The target was a DUF695 domain-containing protein from Gammaproteobacteria.

Target sequence: MELKEDKWSVASGEKGGARIIYRYRSSIAENVVKNDYSTMIVISWDFDGSNSNGLPYGEINDRQQLLEGQLDWLDDPEYSYLTQVVTGNGRKEWLWYVKDCGVWMEKLNESLSKQPVFPIAIDFYDEPEWETYSRFVAWAPKI

Starting minibinder sequence: MSEIILVGEIKRSPDNPDMFDIETKLPDLPDEEILEAFKDILRVEFGEEKAILRIKYNGKTKIAEIE

The predicted pose of the binder on its target:
């Protein structure tokens, strides 16, 4: 039984004079064992943001929303947690902590199999204590 | 490292599907800058171009519309 619901927050900031938008889990259920989701997967999408203050616009934003929507079902304790989405300076990143990298990549490929190819890169990091997420949450102002 | 200028929690209002409830704590910005930041957030993160915003900060509530 969950003891506390996950909560999502947004933040807006600047980096090098350009707008950065953060969407992130600001609280996580107390029973989550982070070491069970020890691989951080970063999906990244670079785009031309030169005419939109570094933010996605029009069709680019629509396609990024489509990609995220295809993967929403993977945000489930059986597979993974999406913890942060960082957007700005011509780049969008989705940060996931996953239980089993091989299973997760198989499910990602299945989820995207009927879609046009998205211009994304996928990178993997070993983070059994969720270091990137913990550092971000400690840095972000609390409401 | 970036400088955070605004933080908030956003959810669709349970009472009105066209409205988003927003709670924020960084009110030192001009009202117009706060509105523009949430407008960008709604478009980028929620895909919403039109919405009614019910913004709560410092015990005050403000209604704004995005077209």

All structures and binding effects described here were computed predictions, not measurements.

## Round 1: I5L+D40E

With I5L+D40E the modelled interface improved, and this variant replaced the starting design as the reference, the best design so far. In the binder's first strand, Leu5 kept the backbone hydrogen bond to target Ser12 and added packing against Gly13 and Glu14. In the binder's helix, Glu40 kept the salt bridge to target Arg19 and the contact with Leu55, while its longer side chain also reached Ile21. Either gain could have helped.

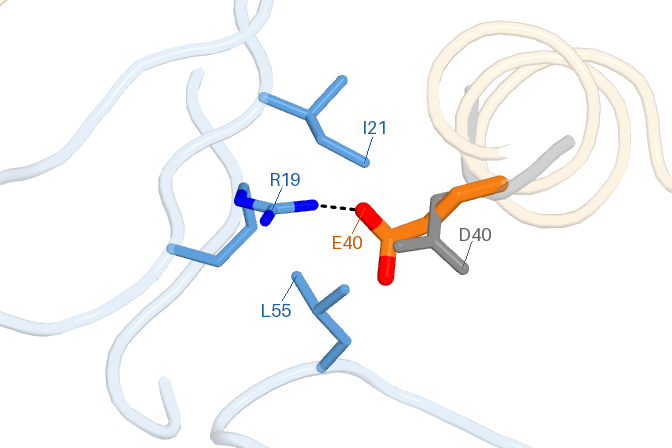
D40E beside target Arg19, Ile21 and Leu55, with the old side chain gray, the new one orange and target residues blue. Here and below, any dashes link polar atoms that lie close in one sampled model; the text goes by what most predictions agree on, which may be fewer bonds.

## Round 2: E3K+F46Y+E67Q

E3K+F46Y+E67Q was superior by the score and became the reference. Binder Lys3 preserved the backbone bond to target Glu14, where a positive charge plausibly suited the acidic neighbour better. Binder Tyr46 brushed target Val10, Arg23 and Gln65, whereas phenylalanine had brushed only Gln65. Binder position 67 made no lasting contact in either form. These small differences did not clearly explain the gain.

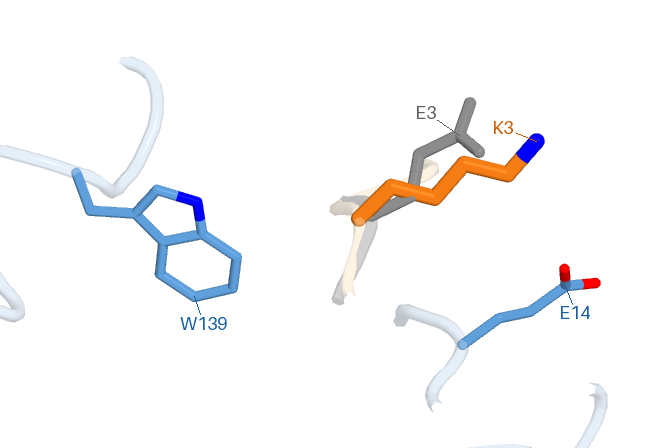
E3K with target Glu14 and Trp139.

## Round 3: L5N+I41V

L5N+I41V made the modelled interface deteriorate and was dropped. Binder Asn5 held its backbone bond to target Ser12 but lost leucine's packing on Gly13 and Glu14. Binder Val41 still met target Val10 and Ile21, with a smaller side chain. Reduced nonpolar coverage at either site was a likely cost.

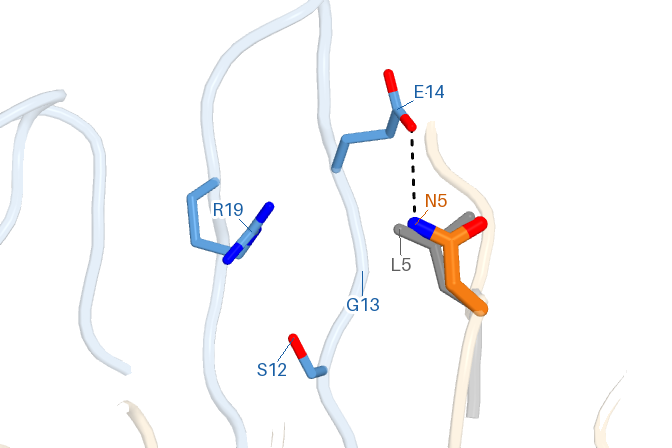
L5N with target Ser12, Gly13, Glu14 and Arg19.

## Round 4: K25Y+F38M+Y46L

K25Y+F38M+Y46L was far inferior by the score, so the reference stood. Binder Tyr25 lay against target Ile143, as lysine had. In the binder's helix, Met38 lost a faint contact with target Val10, and Leu46 grazed only target Gln65. Binder Arg43 also lost a hydrogen bond to target Tyr57. The contacts hardly accounted for so large a decline; perhaps the two aromatic rings had supported the helix.

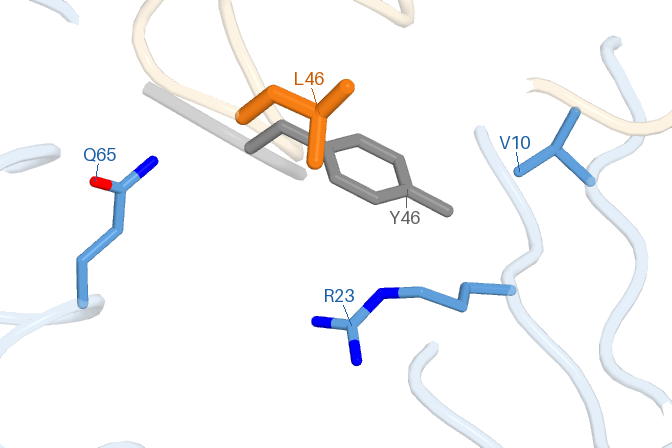
Y46L with target Val10, Arg23 and Gln65.

## Round 5: E9A+I41K

After E9A+I41K the modelled interface deteriorated sharply, and neither mutation was kept. The binder could no longer be placed reliably. Its Glu9 had formed a salt bridge with target Lys7 and touched Ile143, while its Ile41 had covered target Val10 and Ile21. Removing an ion pair and pushing a charge onto a hydrophobic patch were both plausible causes.

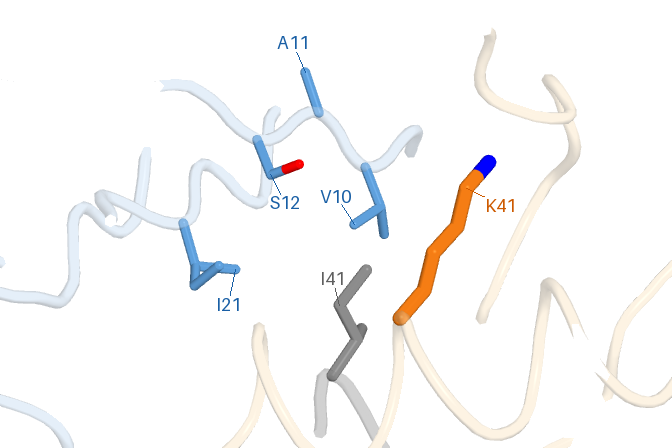
I41K with target Val10, Ala11, Ser12 and Ile21.

## Round 6: I4E+L6V

I4E+L6V proved inferior by the score and was set aside. Binder Ile4 had nestled among target Ala11, Tyr22, Trp139 and Pro141. Glutamate made no stable contact there, probably because burying a carboxylate among nonpolar groups is costly. Binder Val6 retained the backbone bond to target Ser12 but lost leucine's packing against it.

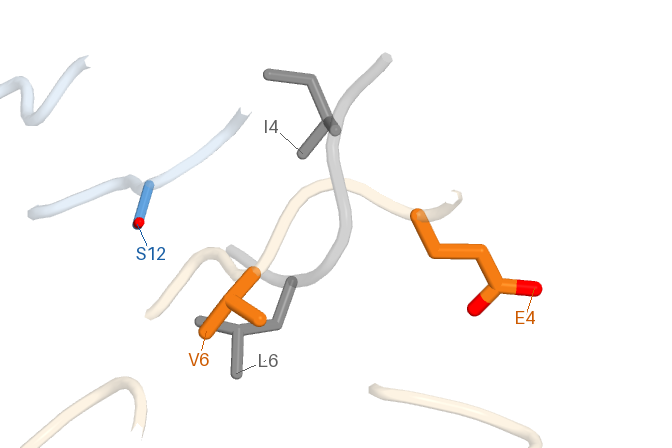
I4E+L6V near target Ser12, with the old binder overlaid on the new pose.

## Round 7: E40R+E45R

E40R+E45R caused a large deterioration of the modelled interface and was discarded. Binder Glu40 had paired with target Arg19, and binder Glu45 with target Arg23 and Lys92. With both charges reversed, the binder shifted: its Arg40 sat near target Arg23, and its Arg45 near target Arg25, although the new Arg45 also found a salt bridge to target Asp75. This basic part of the target appeared to prefer acidic partners.

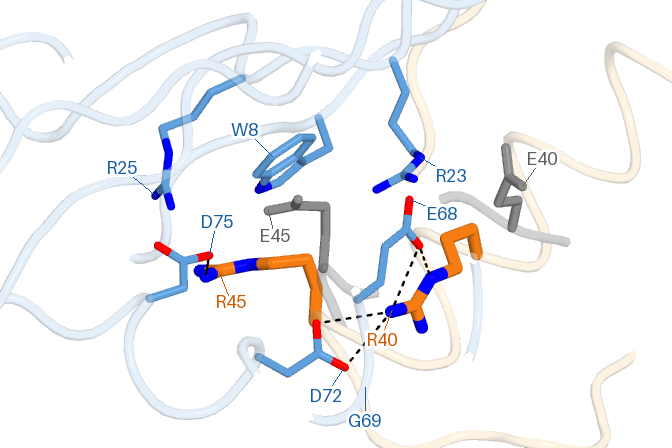
E40R+E45R with target Trp8, Arg23, Arg25 and Asp75, the old binder overlaid on the new pose.

## Round 8: I4M+L5F

By the score, I4M+L5F was inferior, leaving the reference unchanged. Binder Met4 kept isoleucine's partners and added target Phe136 and Ala140, while binder Phe5 traded packing on target Glu14 for Ser12 and Arg19. Elsewhere, binder Leu6 and Lys25 lost their packing on target Ser12 and Ile143, respectively. The new side chains may have gained local contact at their neighbours' expense.

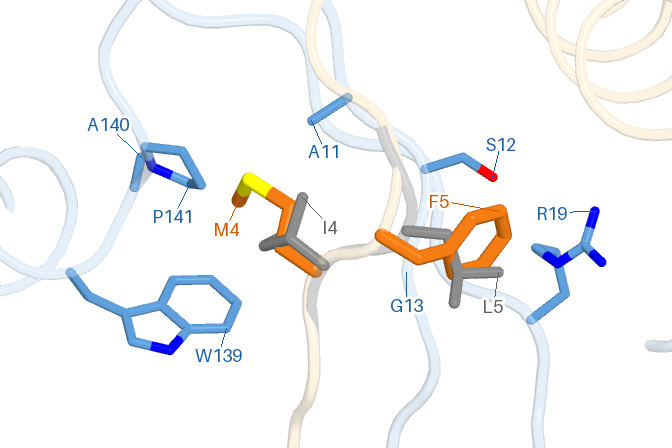
I4M+L5F with target Ala11, Ser12, Arg19, Trp139 and Pro141.

## Round 9: S2A+V7A+R43Y

S2A+V7A+R43Y left the modelled interface about level and was not adopted. Binder Ala2 exchanged target Lys15 and Trp139 for Gly13, Glu14, Ile20 and Tyr22, and binder Ala7 no longer reached target Ile143. Binder Tyr43 gave up arginine's hydrogen bonds to target Pro56 and Tyr57, but still lay against Tyr57 and bonded to the Gly58 backbone. Gains and losses may have cancelled.

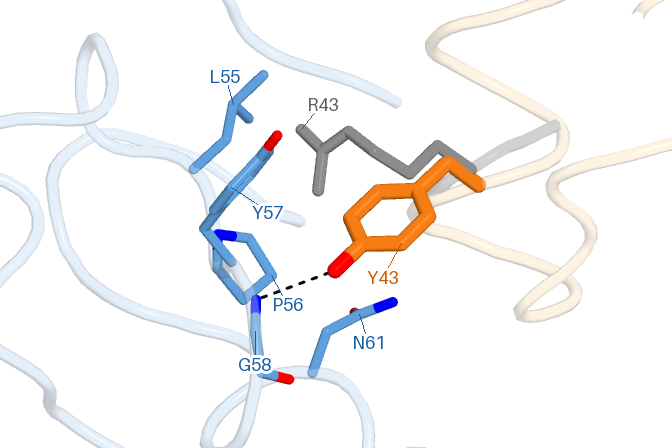
R43Y with target Pro56, Tyr57, Gly58 and Asn61.

## Round 10: G8P+E40I+V44F

G8P+E40I+V44F was greatly inferior by the score and was rejected. No dependable binding geometry emerged. Proline at binder position 8 lacked the amide hydrogen available to glycine for pairing with target Val10, and binder Ile40 could not form a salt bridge to target Arg19. Phenylalanine may also have crowded the site of binder Val44, among target Ile21, Pro56 and Thr87. These effects could not be separated.

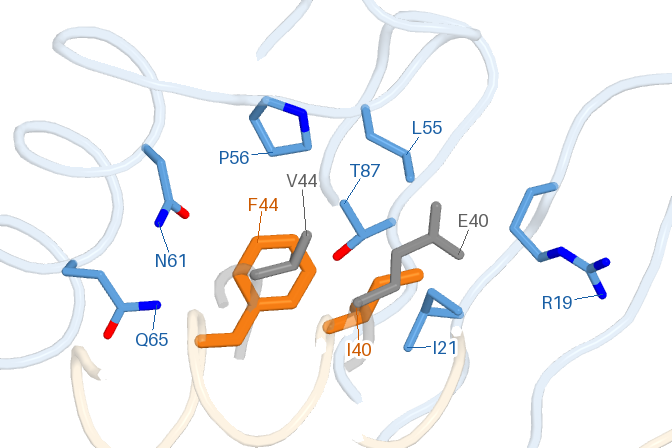
E40I+V44F with target Arg19, Ile21, Leu55, Pro56 and Thr87.

## Round 11: S2A+P27V

S2A+P27V improved the modelled interface and was carried forward as the reference. In a binder loop, Val27 reached target Pro141, where proline had made no persistent contact. Binder Ala2 only skimmed the target, whereas serine had rested on target Lys15 and Trp139. Meanwhile, binder Met1 gained contact with target Trp139, and binder Leu5 with target Ser12 and Arg19. Added nonpolar packing was a reasonable explanation, though neither mutation was tested alone.

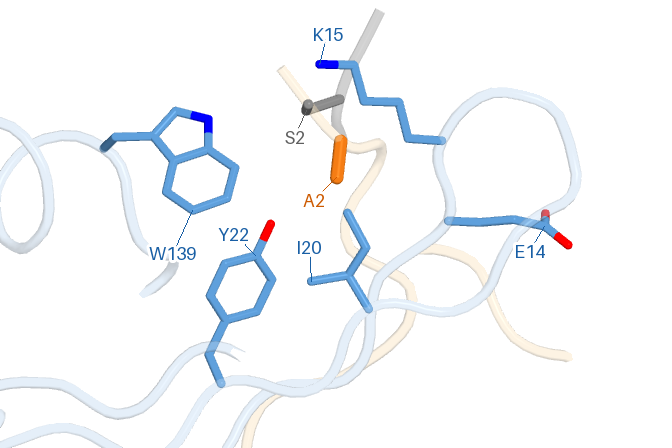
S2A with target Glu14, Lys15, Ile20, Tyr22 and Trp139.

## Round 12: L6H+G8D

Under L6H+G8D the modelled interface deteriorated severely, and the reference was retained. Binder Leu6 and Gly8 had made backbone bonds to target Ser12 and Val10. In the shifted pose, binder His6 bonded to target Tyr24 and binder Asp8 to target Ser9. Binder Ala2 and Val7 took over the pairing with target Glu14 and Val10, suggesting that the strand had slipped out of register.

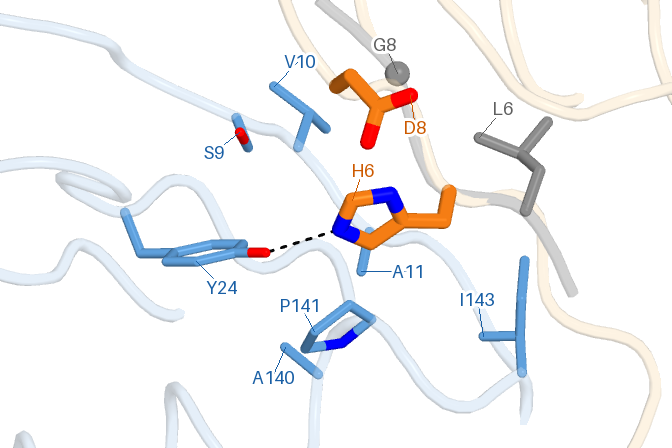
L6H+G8D with target Ser9, Val10, Tyr24, Pro141 and Ile143.

## Round 13: V7A+F38Y+R43Y

V7A+F38Y+R43Y came out far inferior by the score and was not kept. The binder moved, none of the mutated residues held a stable target contact, and binder Glu9 lost its salt bridge to target Lys7. V7A and R43Y had been tolerated in round 9, so suspicion fell on F38Y, in the helix near target Val10, or on an interplay with the binder's newer Val27.

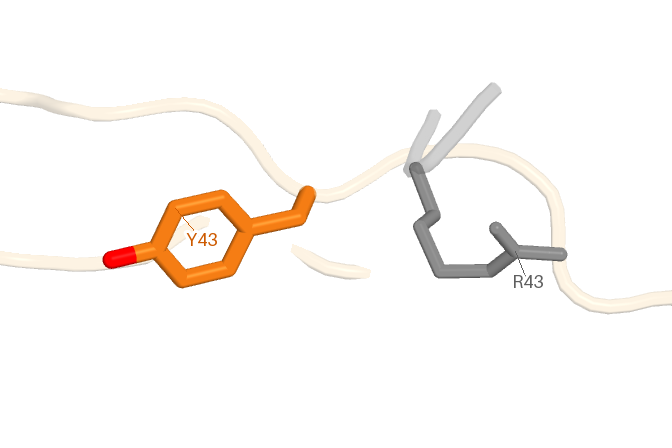
R43Y with the old binder overlaid on the new pose and no target residue near enough to draw.

## Round 14: I4W+L5S+E45S

The modelled interface deteriorated with I4W+L5S+E45S, which was dropped. Binder Trp4 added contacts with target Ala11 and Ala140, but binder Ser5 exchanged leucine's packing for another hydrogen bond to target Ser12. Binder Ser45 still touched target Arg23, yet lost the salt bridge, the hydrogen bond to Thr87 and the packing on Ile21. Any benefit from the larger ring apparently fell short of these losses.

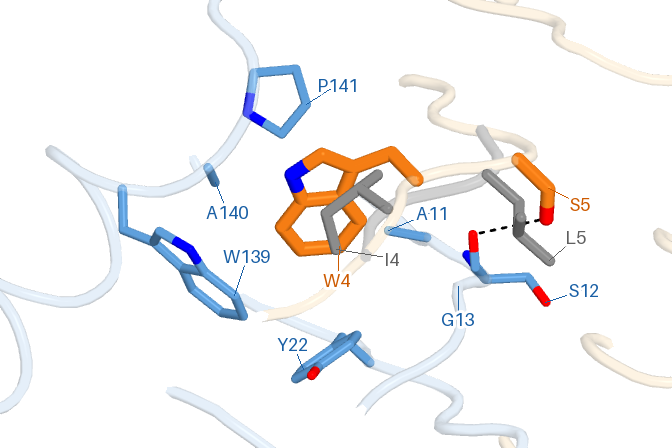
I4W+L5S with target Ala11, Ser12, Tyr22, Trp139 and Pro141.

## Round 15: I4N+L6A+E40M

I4N+L6A+E40M was inferior by a wide margin in the score, and the reference stayed. Binder Asn4 left the site formed by target Tyr22, Trp139 and Pro141. Binder Ala6 kept only its backbone bond to target Ser12, and binder Leu5 lost its own. Binder Met40 lay against target Arg19, Ile21 and Leu55 without a salt bridge. Losses in strand and helix probably compounded each other.

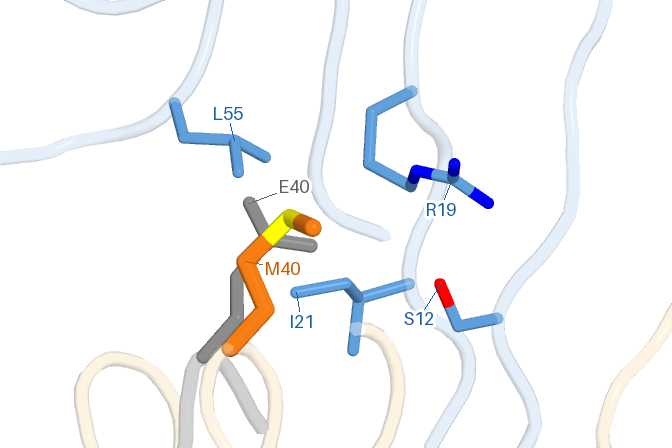
E40M with target Ser12, Arg19, Ile21 and Leu55.

## Round 16: G8V+R43T

With G8V+R43T the modelled interface deteriorated, so both mutations were left behind. Binder Val8 preserved the backbone bond to target Val10 and packed against it, but binder Ile10 lost its contact with that residue, perhaps displaced by the added bulk. Binder Thr43 touched target Tyr57 but lacked arginine's hydrogen bond to the Pro56 backbone.

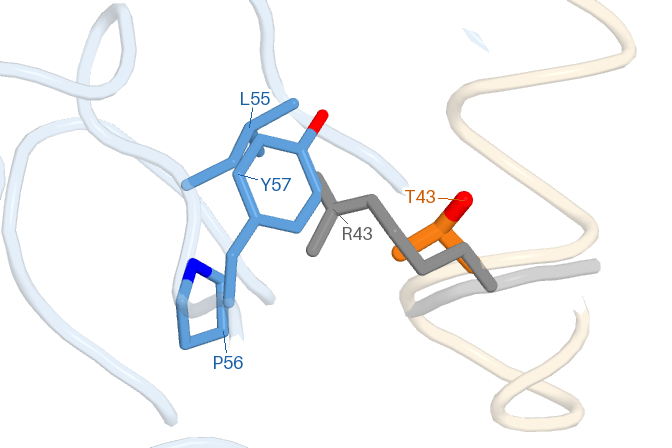
R43T with target Leu55, Pro56 and Tyr57.

## Round 17: L5A+V7A

L5A+V7A was far inferior by the score and was discarded. Binder Ala5 kept its backbone bond but lost packing on target Ser12, Gly13 and Arg19. Binder Ala7 touched target Ala11 and Pro141 but no longer Ile143, and the binder's second strand lost contacts with target Lys142 and Ile143. Backbone pairing seemed to need side-chain support.

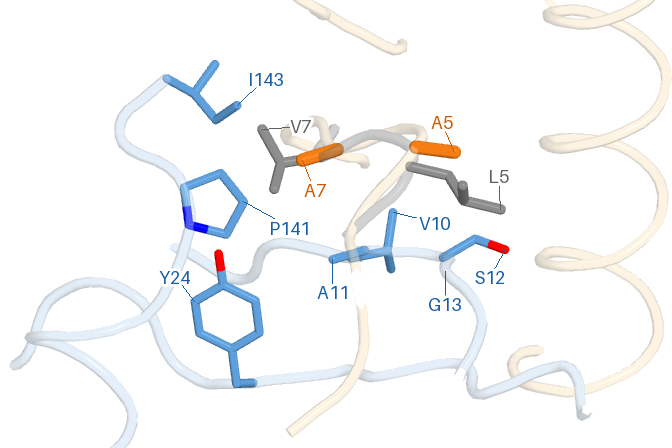
L5A+V7A with target Ala11, Ser12, Gly13, Pro141 and Ile143.

## Round 18: K3R+G8N+V44Q

K3R+G8N+V44Q brought a steep deterioration of the modelled interface and was rejected. The binder's placement became uncertain. K3R, opposite target Glu14, conserved the charge, making the other mutations likelier causes. G8N added a side chain at the pairing with target Val10, and V44Q put a polar amide where valine had met target Ile21, Leu55, Pro56 and Thr87.

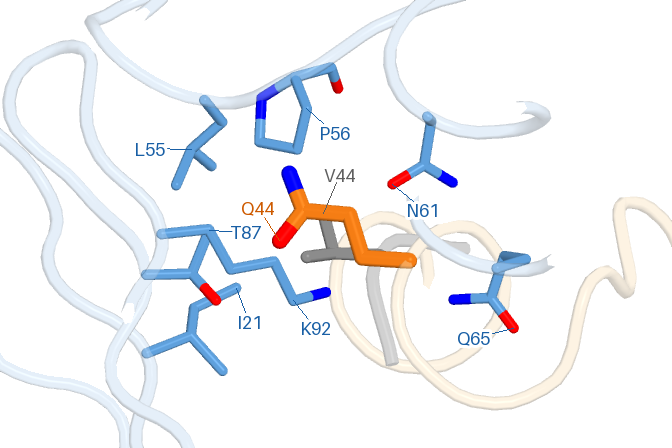
V44Q with target Ile21, Leu55, Pro56 and Thr87, the variant overlaid on the earlier design's pose.

## The resulting design

The best design was the reference from round 11, carrying S2A+E3K+I5L+P27V+D40E+F46Y+E67Q. It was far superior to the start by the score, and its interface was predicted with confidence.

Final sequence: MAKILLVGEIKRSPDNPDMFDIETKLVDLPDEEILEAFKEILRVEYGEEKAILRIKYNGKTKIAEIQ

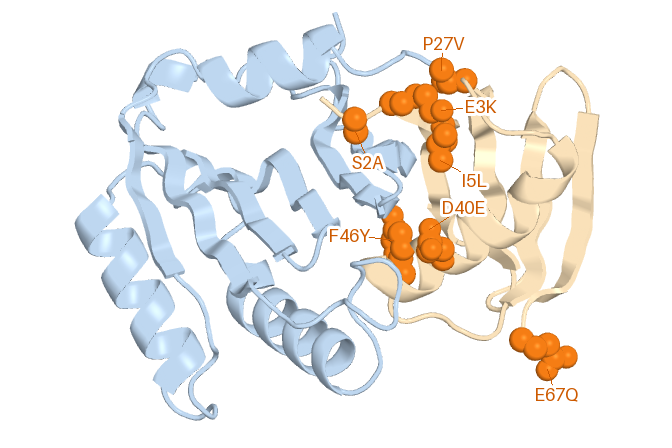
The whole final complex, with the target pale blue, the binder pale orange and side chains that differ from the start as orange spheres.

## What the predictions favored

Because mutations always came in groups, preferences at single positions remained inferences. The predictions favored a binder strand paired through its backbone with target Val10, Ser12 and Glu14. Along it, they favored Ile4 against target Tyr22, Trp139 and Pro141, leucines at binder positions 5 and 6, glycine at 8, and an acid at 9 facing target Lys7. Valines at binder positions 7 and 27 supplied nonpolar contact with the target's C-terminal tail.

On the binder's helix, they favored Glu40 and Glu45 opposite target Arg19 and Arg23, with aliphatic Ile41 and Val44 covering the patch around target Ile21. Binder Phe38 and Tyr46 were best retained, while position 43 accepted tyrosine in place of arginine in only one setting.

The changes to avoid, according to the predictions, were polar or charged groups at binder positions 4, 41 and 44, small or polar residues at 5 and 6, large aromatic rings at 4, 5 and 44, replacement of Gly8, and loss or reversal of the charges at 40 and 45.